# Mutating a nanobody against a HicB family antitoxin

The target was a type II toxin-antitoxin system HicB family antitoxin from Actinomycetes, possibly a single domain of it.

Target sequence: MAKHRLSVVTYREDDGRYVAQCLEADISSFGGTRAEAEEMITEALELYLEDEPVPAPVSDAAVGTVEVEVADG

Starting nanobody, numbered sequentially along the chain: QVQLVESGGGLVQAGGSLRLSCTASGRTISKYNMAWFRQAPGKERDRVSAISSDGGSTWYHDSVKGRFTISRDNAKNTVYLQMNSLKPEDTAVYYCAAFVGKVDSDYIAHIYWGQGTQVTVSS

Predicted structure:
């Protein structure tokens, strides 16, 4: 089995769950801790990649913020 | 690649029944747990019911217990949601999803989503 590195962003939602989101595939997971979310997305990605091609990894991923303006409805 | 397609939605009077189907194409769904979610306008998508890959365990949200029944037929690559005694608050777009994790846990990972089918319950 070949090992592949995929990019995952983790964050905490308002309901207290940790989310892990893969950048290369539209798969996310939830856990009670960050480690649990990472473990769960790892299992999901391994299962997903049994049936799908391994995507090209993104490089130099970063997380930041931007300020946006929206029309008042 | 697996594609999930929901059907069976529509307009129904309160107290009525509908049966939703979710059929997978591409590959079998027998290795996945399956769930139904719903999203009403202005609300988050909520899990309604789930069933384990072998059909041995099920889970229902309290708001639908006794009224909704989830089932699966792995030979037909299909998951069903039988909805009885429908109420206006059941109005939503219903989504089928394939996931891993425990059937009765919020700590899960979703792998595939359907595009949804509209259910409208009139009073």
């Amino acid at each position: 089995m070949a090992k592949h590195r995929l990019s995952v962003v983790t964050y905490r939602e308002d309901d207290g769950r940790y989310v892990a989101q893969c950048l290369e595939a539209d798969i996310s997971s939830f856990g009670g801790t960050r480690a649990e979310a990472e473990e769960m997305i790892t299992e999901a990605l391994e299962l997903y990649l049994e049936d799908e091609p391994v995507p090209a990894p993104v490089s130099d991923a970063a997380v930041g913020t931007v300020e946006v303006e929206v029309a008042d409805g | 690649q697996v594609q999930l397609v929901e059907s069976g939605g529509g307009l129904v009077q309160a107290g009525g029944s509908l049966r939703l189907s979710c059929t997978a194409s591409g590959r079998t769904i027998s290795k996945y747990n399956m769930a139904w979610f719903r999203q009403a306008p202005g609300k988050e998508r909520d899990r309604v019911s789930a069933i384990s890959s072998d059909g041995g365990s099920t889970w229902y949200h309290d708001s639908v217990k006794g009224r909704f029944t989830i089932s699966r037929d792995n030979a037909k690559n299909t998951v069903y949601l039988q909805m009885n005694s429908l109420k206006p608050e059941d109005t939503a777009v219903y989504y089928c999803a394939a996931f891993v994790g425990k059937v009765d846990s919020d700590y899960i990972a979703h792998i595939y989503w359907g595009q949804g089918t509209q259910v409208t319950v009139s009073s």

All structures and binding effects described here were computed, and none should be taken as an experimental measurement.

## Mutant 1

Changing Asp106 to Arg, in the nanobody's CDR3, left computed binding about level. The aspartate had only grazed target Arg17 and Phe30. The arginine formed a salt bridge and hydrogen bond with target Asp15, packed against Arg17 and hydrogen-bonded to it through the backbone. Like charges now sat close together, however, and the binder lost contacts from Gln1 and Tyr32, perhaps cancelling the gains. The starting design remained the running best.

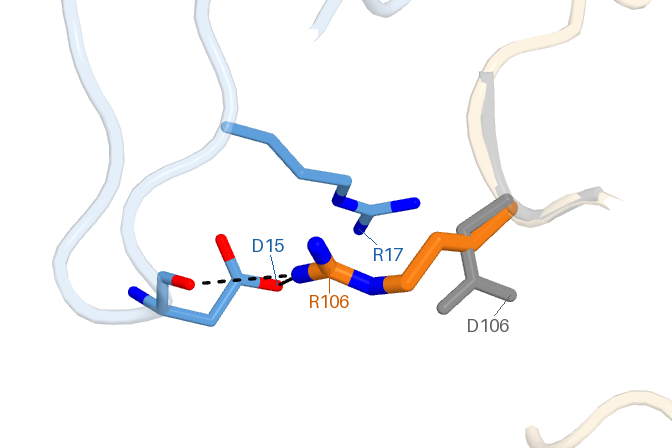
Asp106 to Arg beside target Asp15 and Arg17, with the old side chain gray, the new one orange and target residues blue. Here and below, any dashes link polar atoms that lie close in one sampled model; only those that persist from model to model count as bonds in the text.

## Mutant 2

Arg27 to Gly in CDR1, together with Ile111 to Phe in CDR3, scored far below the running best. The arginine had made a salt bridge with target Asp51, and the isoleucine had packed against Ala44, Leu47 and Tyr48 on a target helix. The mutant could not be placed reliably, so neither mutation could be singled out.

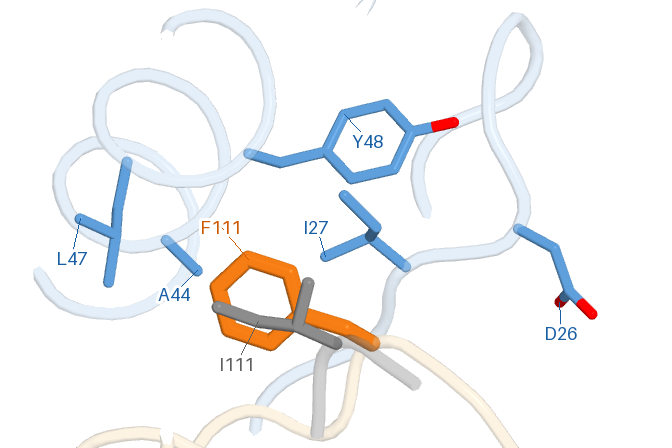
Ile111 to Phe near target Ala44, Leu47 and Tyr48.

## Mutant 3

With Arg27 to Leu, the modelled interface was about as good as before, and the mutation was not kept. Leucine gave up the salt bridge and hydrogen bond to target Asp51, hardly reaching that residue. Those interactions apparently contributed little, as can happen with charge pairs that compete with water.

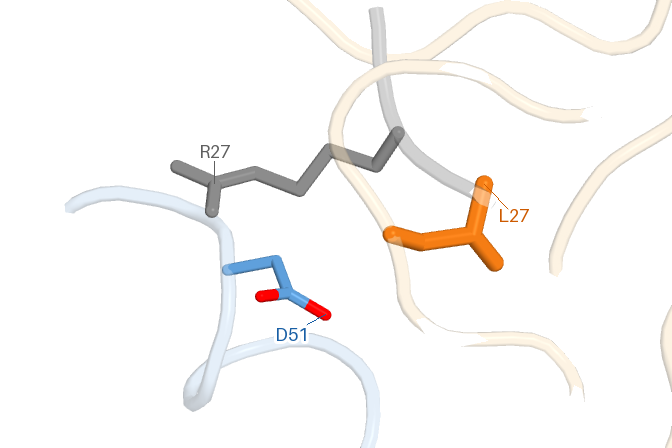
Arg27 to Leu beside target Asp51.

## Mutant 4

Tyr32 to Glu, in CDR1, sent computed binding sharply down. The tyrosine had rested against target Leu47 and hydrogen-bonded to Asp51. No dependable pose emerged, but glutamate would plausibly cover the leucine poorly while bringing negative charge to an already acidic patch.

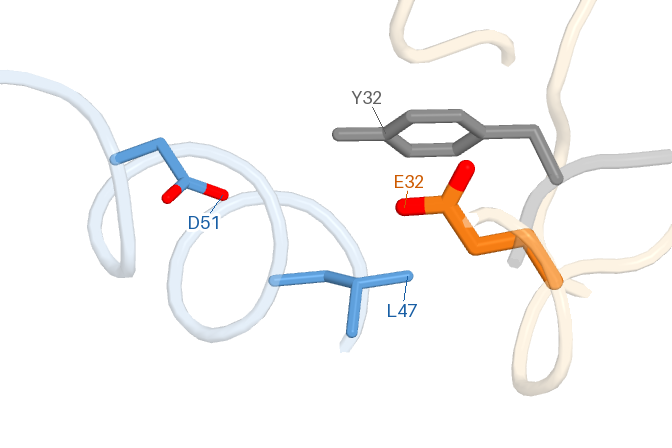
Tyr32 to Glu near target Leu47 and Asp51.

## Mutant 5

The pair Lys31 to His in CDR1 and Ile108 to Tyr in CDR3 was expected to hurt. The lysine had packed on target Leu47 and formed salt bridges with Glu50 and Asp51, while Ile108 had hydrogen-bonded to target Phe30, backbone to backbone. A mostly neutral histidine would replace those salt bridges poorly, but with two mutations and an uncertain pose the cause stayed open.

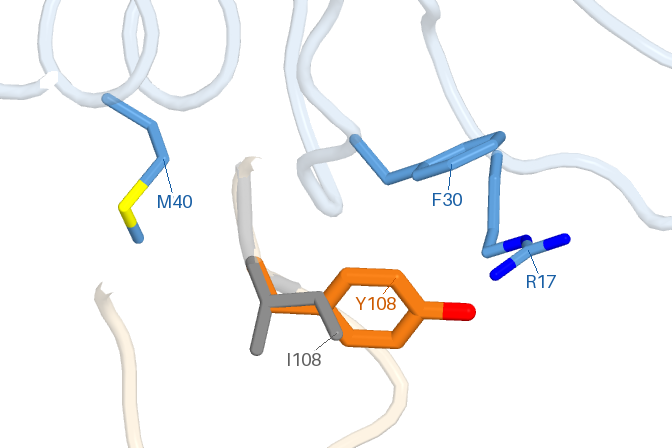
Ile108 to Tyr near target Arg17, Phe30 and Met40.

## Mutant 6

Ile108 to Asp scored level with the starting design, which stayed the running best. The backbone hydrogen bond to target Phe30 survived, and binder Asp106 gained one to target Arg17. That so different a side chain was tolerated suggested the isoleucine had offered little beyond its main chain.

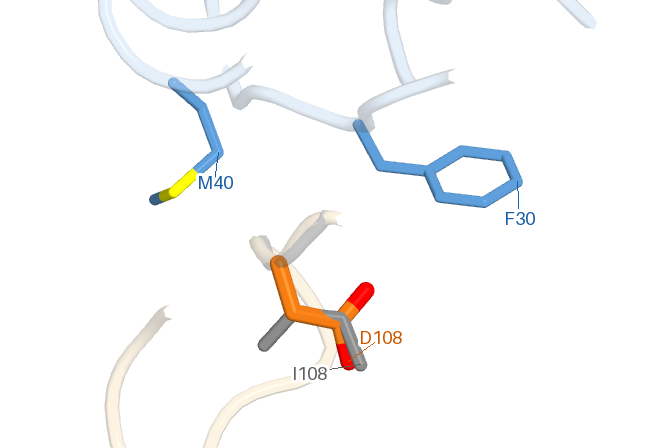
Ile108 to Asp near target Phe30 and Met40.

## Mutant 7

On changing Tyr32 to Arg, the modelled interface deteriorated severely, and no convincing pose was found. A positive charge might have suited target Asp51, yet arginine fared as poorly as glutamate. The likelier requirement was an uncharged ring that could lie against target Leu47.

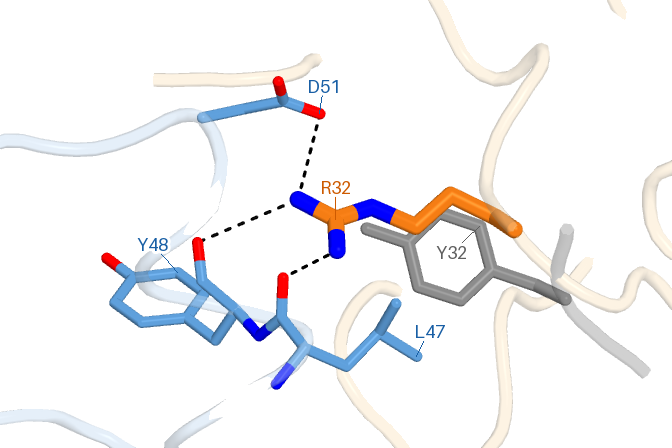
Tyr32 to Arg near target Leu47, Tyr48 and Asp51.

## Mutant 8

Combining Ile108 to Tyr with His110 to Ile, both in CDR3, sent computed binding sharply up, and this mutant became the running best. Tyr108 kept the backbone bond to target Phe30 and added packing against it, a natural pairing of aromatic residues. Ile110 lost the histidine's backbone bond to target Ser28 and only brushed Ile27 and Ser28. Elsewhere, binder Asp106 gained a backbone bond to target Arg17, and Ala109 stopped packing on target Met40.

Isoleucine favors an extended backbone, which might have helped the loop lie along the target's strand, but this mutant alone could not divide the credit.

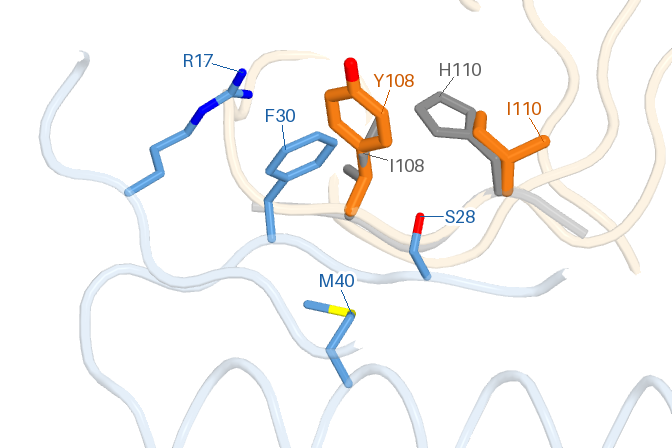
Ile108 to Tyr and His110 to Ile near target Arg17, Ser28, Phe30 and Met40.

## Mutant 9

Reverting Tyr108 to Ile, with Ile110 retained, scored below the running best. The backbone bond to target Phe30 persisted, but the packing against it disappeared, and several binder contacts around target Asp51 and Glu52 rearranged. This isolated a real predicted contribution from the tyrosine, probably through its ring.

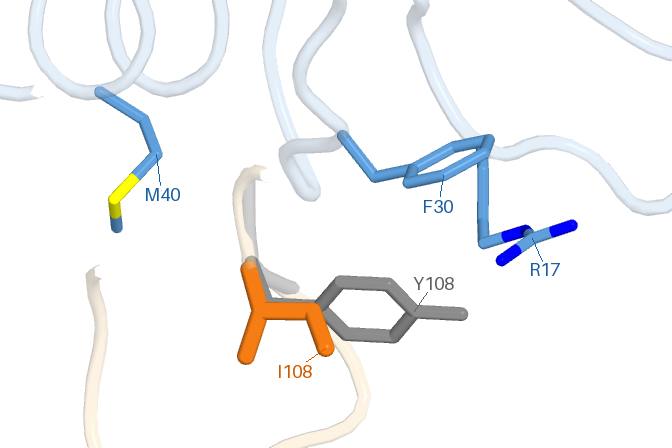
Tyr108 to Ile near target Arg17, Phe30 and Met40.

## Mutant 10

Gly101 to Ile and Ile111 to Phe, made together in CDR3, were expected to hurt badly. The glycine had scarcely contacted target Met40, and the mutant gave no trustworthy pose. Both mutants carrying Phe111 had now fallen far short, hinting that a ring was too bulky against the target helix. It was never tested alone, though, and replacing glycine could also have strained the loop.

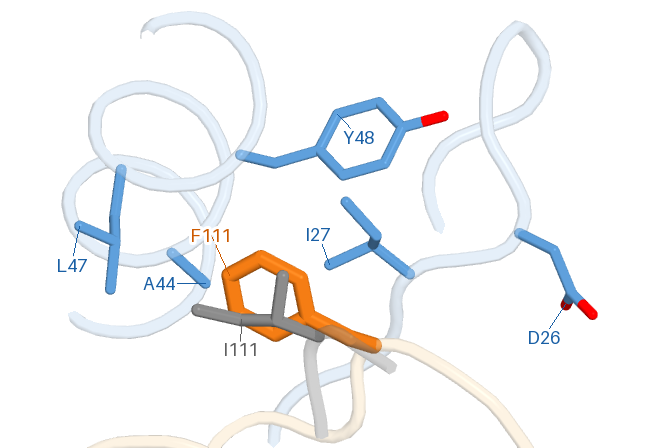
Ile111 to Phe beside target Ile27, Ala44, Leu47 and Tyr48.

## Mutant 11

Asp106 to Arg, now alongside Tyr108 and Ile110, improved the modelled interface and was carried forward. The arginine kept the backbone bond to target Arg17, packed against that residue despite their like charges, and hydrogen-bonded to the backbone of target Asp15. Binder Ile110 also picked up the backbone bond to target Ser28.

The same mutation had been neutral in the starting design. Its value evidently depended on its neighbors, which may have seated the loop more favorably.

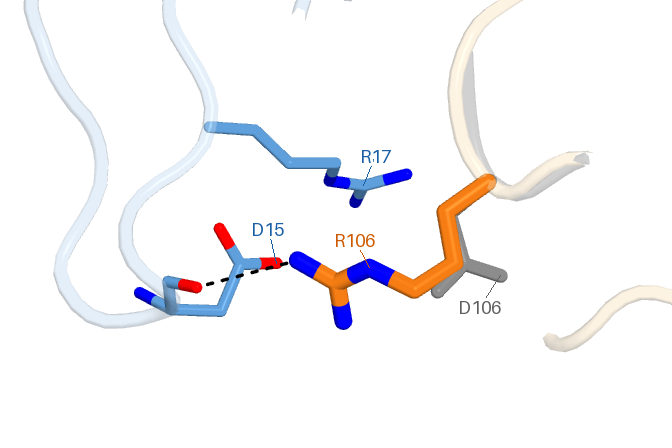
Asp106 to Arg beside target Asp15 and Arg17.

## Mutant 12

Computed binding dropped steeply with Tyr108 to Ser. Serine preserved the backbone bond to target Phe30 but was too small to pack against it. Binder Ala109 regained contact with target Met40, which evidently did not make up for the missing ring.

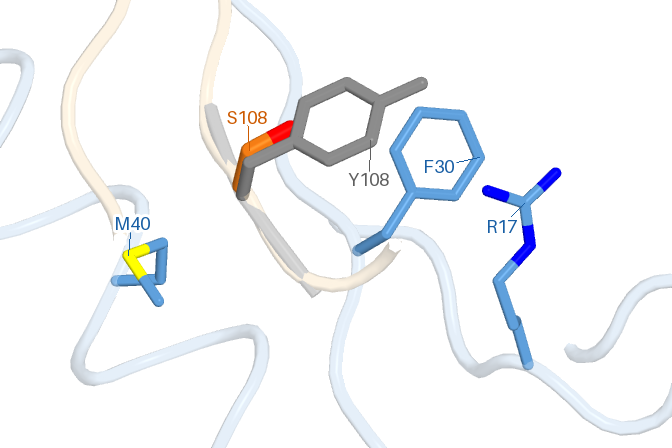
Tyr108 to Ser near target Arg17, Phe30 and Met40.

## Mutant 13

Tyr108 to Leu scored far below the running best. Once more the backbone bond remained while the packing on target Phe30 vanished, so a sizeable hydrophobic side chain seemed no substitute for a flat aromatic one. The contacts did not explain why leucine cost more than isoleucine had.

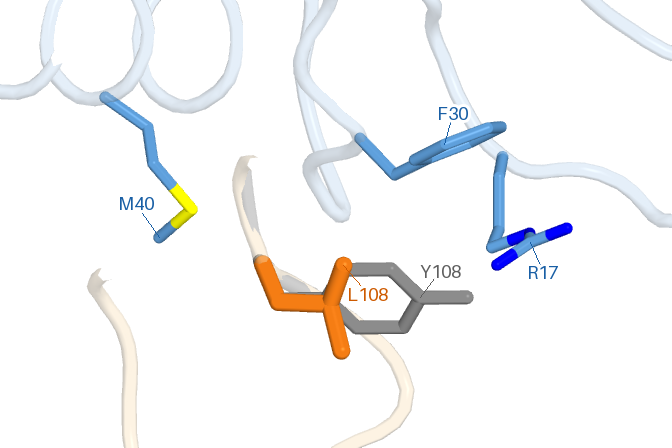
Tyr108 to Leu near target Arg17, Phe30 and Met40.

## Mutant 14

With Arg27 to Asn and Tyr108 to Ile, the modelled interface deteriorated. Asn27 lost the salt bridge to target Asp51, and Ile108 lost the packing on target Phe30. Among other shifts, binder Ile111 traded contact with target Leu47 for Ile27. Since Tyr108 to Ile had already hurt by itself, it could have accounted for the decline, though the asparagine's share was unknown.

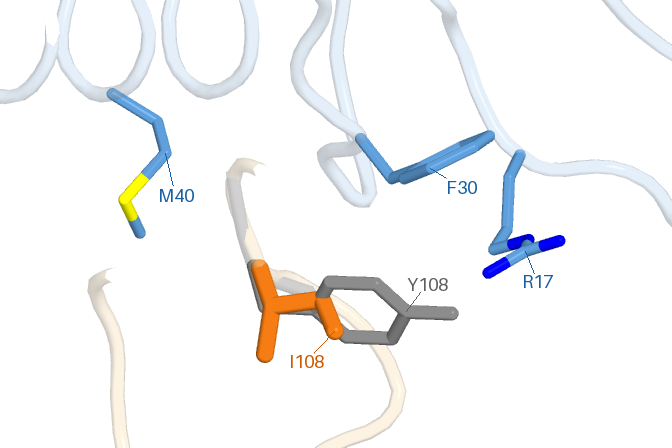
Tyr108 to Ile beside target Arg17, Phe30 and Met40.

## Mutant 15

Tyr107 to Ile plus Tyr108 to Asn took computed binding a long way down. Tyr107 had lain across target Arg17, Phe30, Gly31 and Gly32, where the glycines would let a flat ring approach the backbone closely. Removing both CDR3 rings left no reliable pose, and the cost of losing Tyr107 could not be separated from that of losing Tyr108.

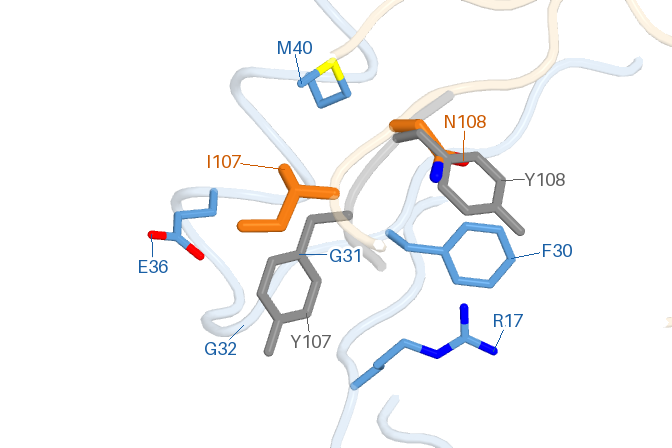
Tyr107 to Ile and Tyr108 to Asn near target Arg17, Phe30, Gly31 and Gly32.

## Mutant 16

Ala109 to Glu, in CDR3, was expected to hurt greatly. The alanine had packed against target Ser29, between binder residues that paired with the target's strand. The mutant's placement was uncertain, but a long, charged side chain probably found neither room nor a compensating charge there.

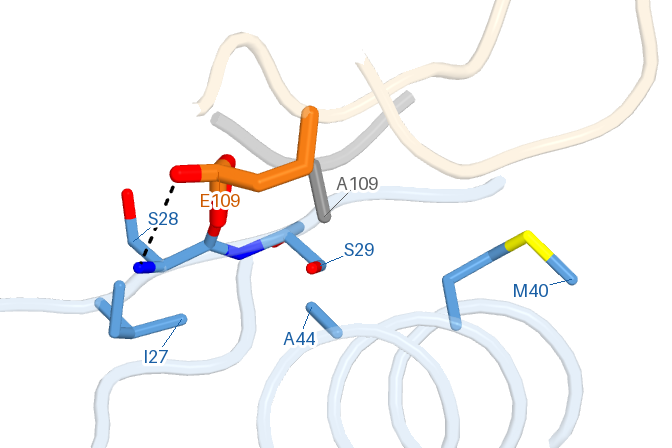
Ala109 to Glu near target Ser29, Met40 and Ala44.

## Mutant 17

Ala109 to Ser scored above the running best and replaced it. Serine kept the packing on target Ser29 and added a hydrogen bond to it, apparently supplying a polar partner with very little extra bulk. Binder Tyr108 also gained a hydrogen bond to target Arg17. The predicted gain came despite lost contacts from binder Gln1, Tyr32 and Val100 to target Glu52, Asp51 and Ala44, respectively.

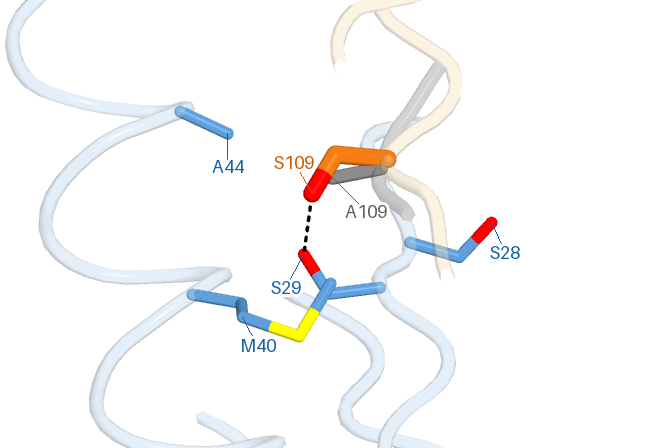
Ala109 to Ser near target Ser28, Ser29 and Met40.

## Mutant 18

After Arg106 to Glu, the modelled interface deteriorated markedly. In the running best, the arginine had made both a salt bridge and a hydrogen bond with target Asp15. Glutamate lost these while keeping the packing and backbone bond with target Arg17, and new contacts elsewhere did not compensate. Complementing Asp15 therefore seemed to matter more than complementing Arg17.

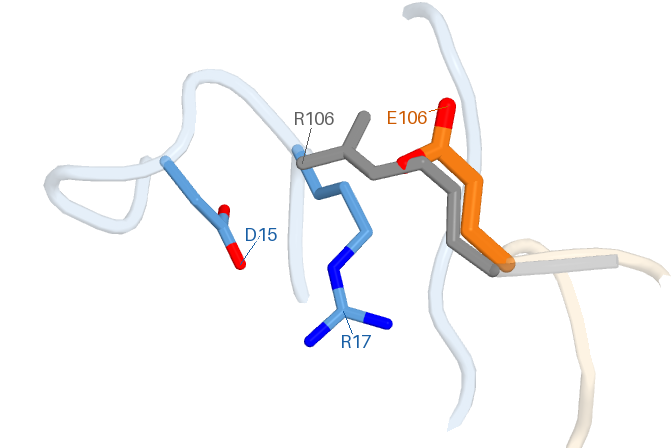
Arg106 to Glu beside target Asp15 and Arg17.

## Mutant 19

Ser109 to Tyr drove computed binding far down. It removed the small side chain that had packed against and hydrogen-bonded to target Ser29, and no credible pose resulted. With alanine and serine accommodated but glutamate and tyrosine not, limited space was the simplest explanation.

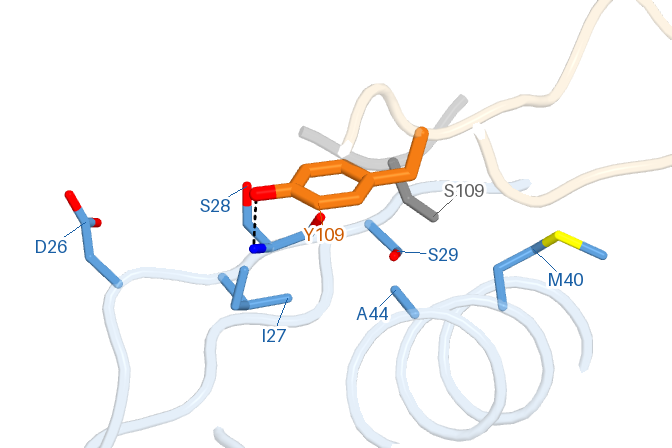
Ser109 to Tyr near target Ser29, Met40 and Ala44.

## The overall best design

Mutant 17 was the best overall, scoring far above the starting design with a confidently predicted interface. It carried Asp106 to Arg, Ile108 to Tyr, Ala109 to Ser and His110 to Ile, all in CDR3.

Final sequence: QVQLVESGGGLVQAGGSLRLSCTASGRTISKYNMAWFRQAPGKERDRVSAISSDGGSTWYHDSVKGRFTISRDNAKNTVYLQMNSLKPEDTAVYYCAAFVGKVDSRYYSIIYWGQGTQVTVSS

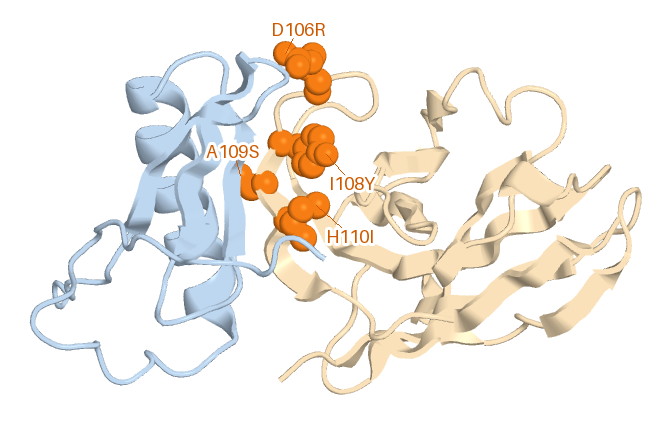
The final complex, with the target pale blue, the binder pale orange and the side chains that differ from the start as orange spheres.

## What this target wanted from a binder

The predictions favored a CDR3 lying along the target's strand, with the backbones of binder residues 108 and 110 bonded to target Phe30 and Ser28. They preferred arginine at binder position 106, reaching target Asp15, and tyrosine at 108, packing on Phe30 and hydrogen-bonding to Arg17. Position 109 did best with a small serine that could bond to target Ser29. Ile110 belonged to the favored combination, although its own contribution was never isolated.

The best model also retained binder Tyr107 over target Phe30 and the adjoining glycines, and Ile111 and Tyr112 against target Tyr48. In CDR1, Tyr32 covered target Leu47, while Lys31 paired with Glu50 and Asp51. Of these binder residues, only Tyr32 was tested alone. Nearby Arg27 could give way to leucine with little predicted effect.

The predictions argued against either charge at binder position 32, glutamate at 106, giving up the ring at 108, and large side chains at 109. More tentatively, they also discouraged phenylalanine at 111.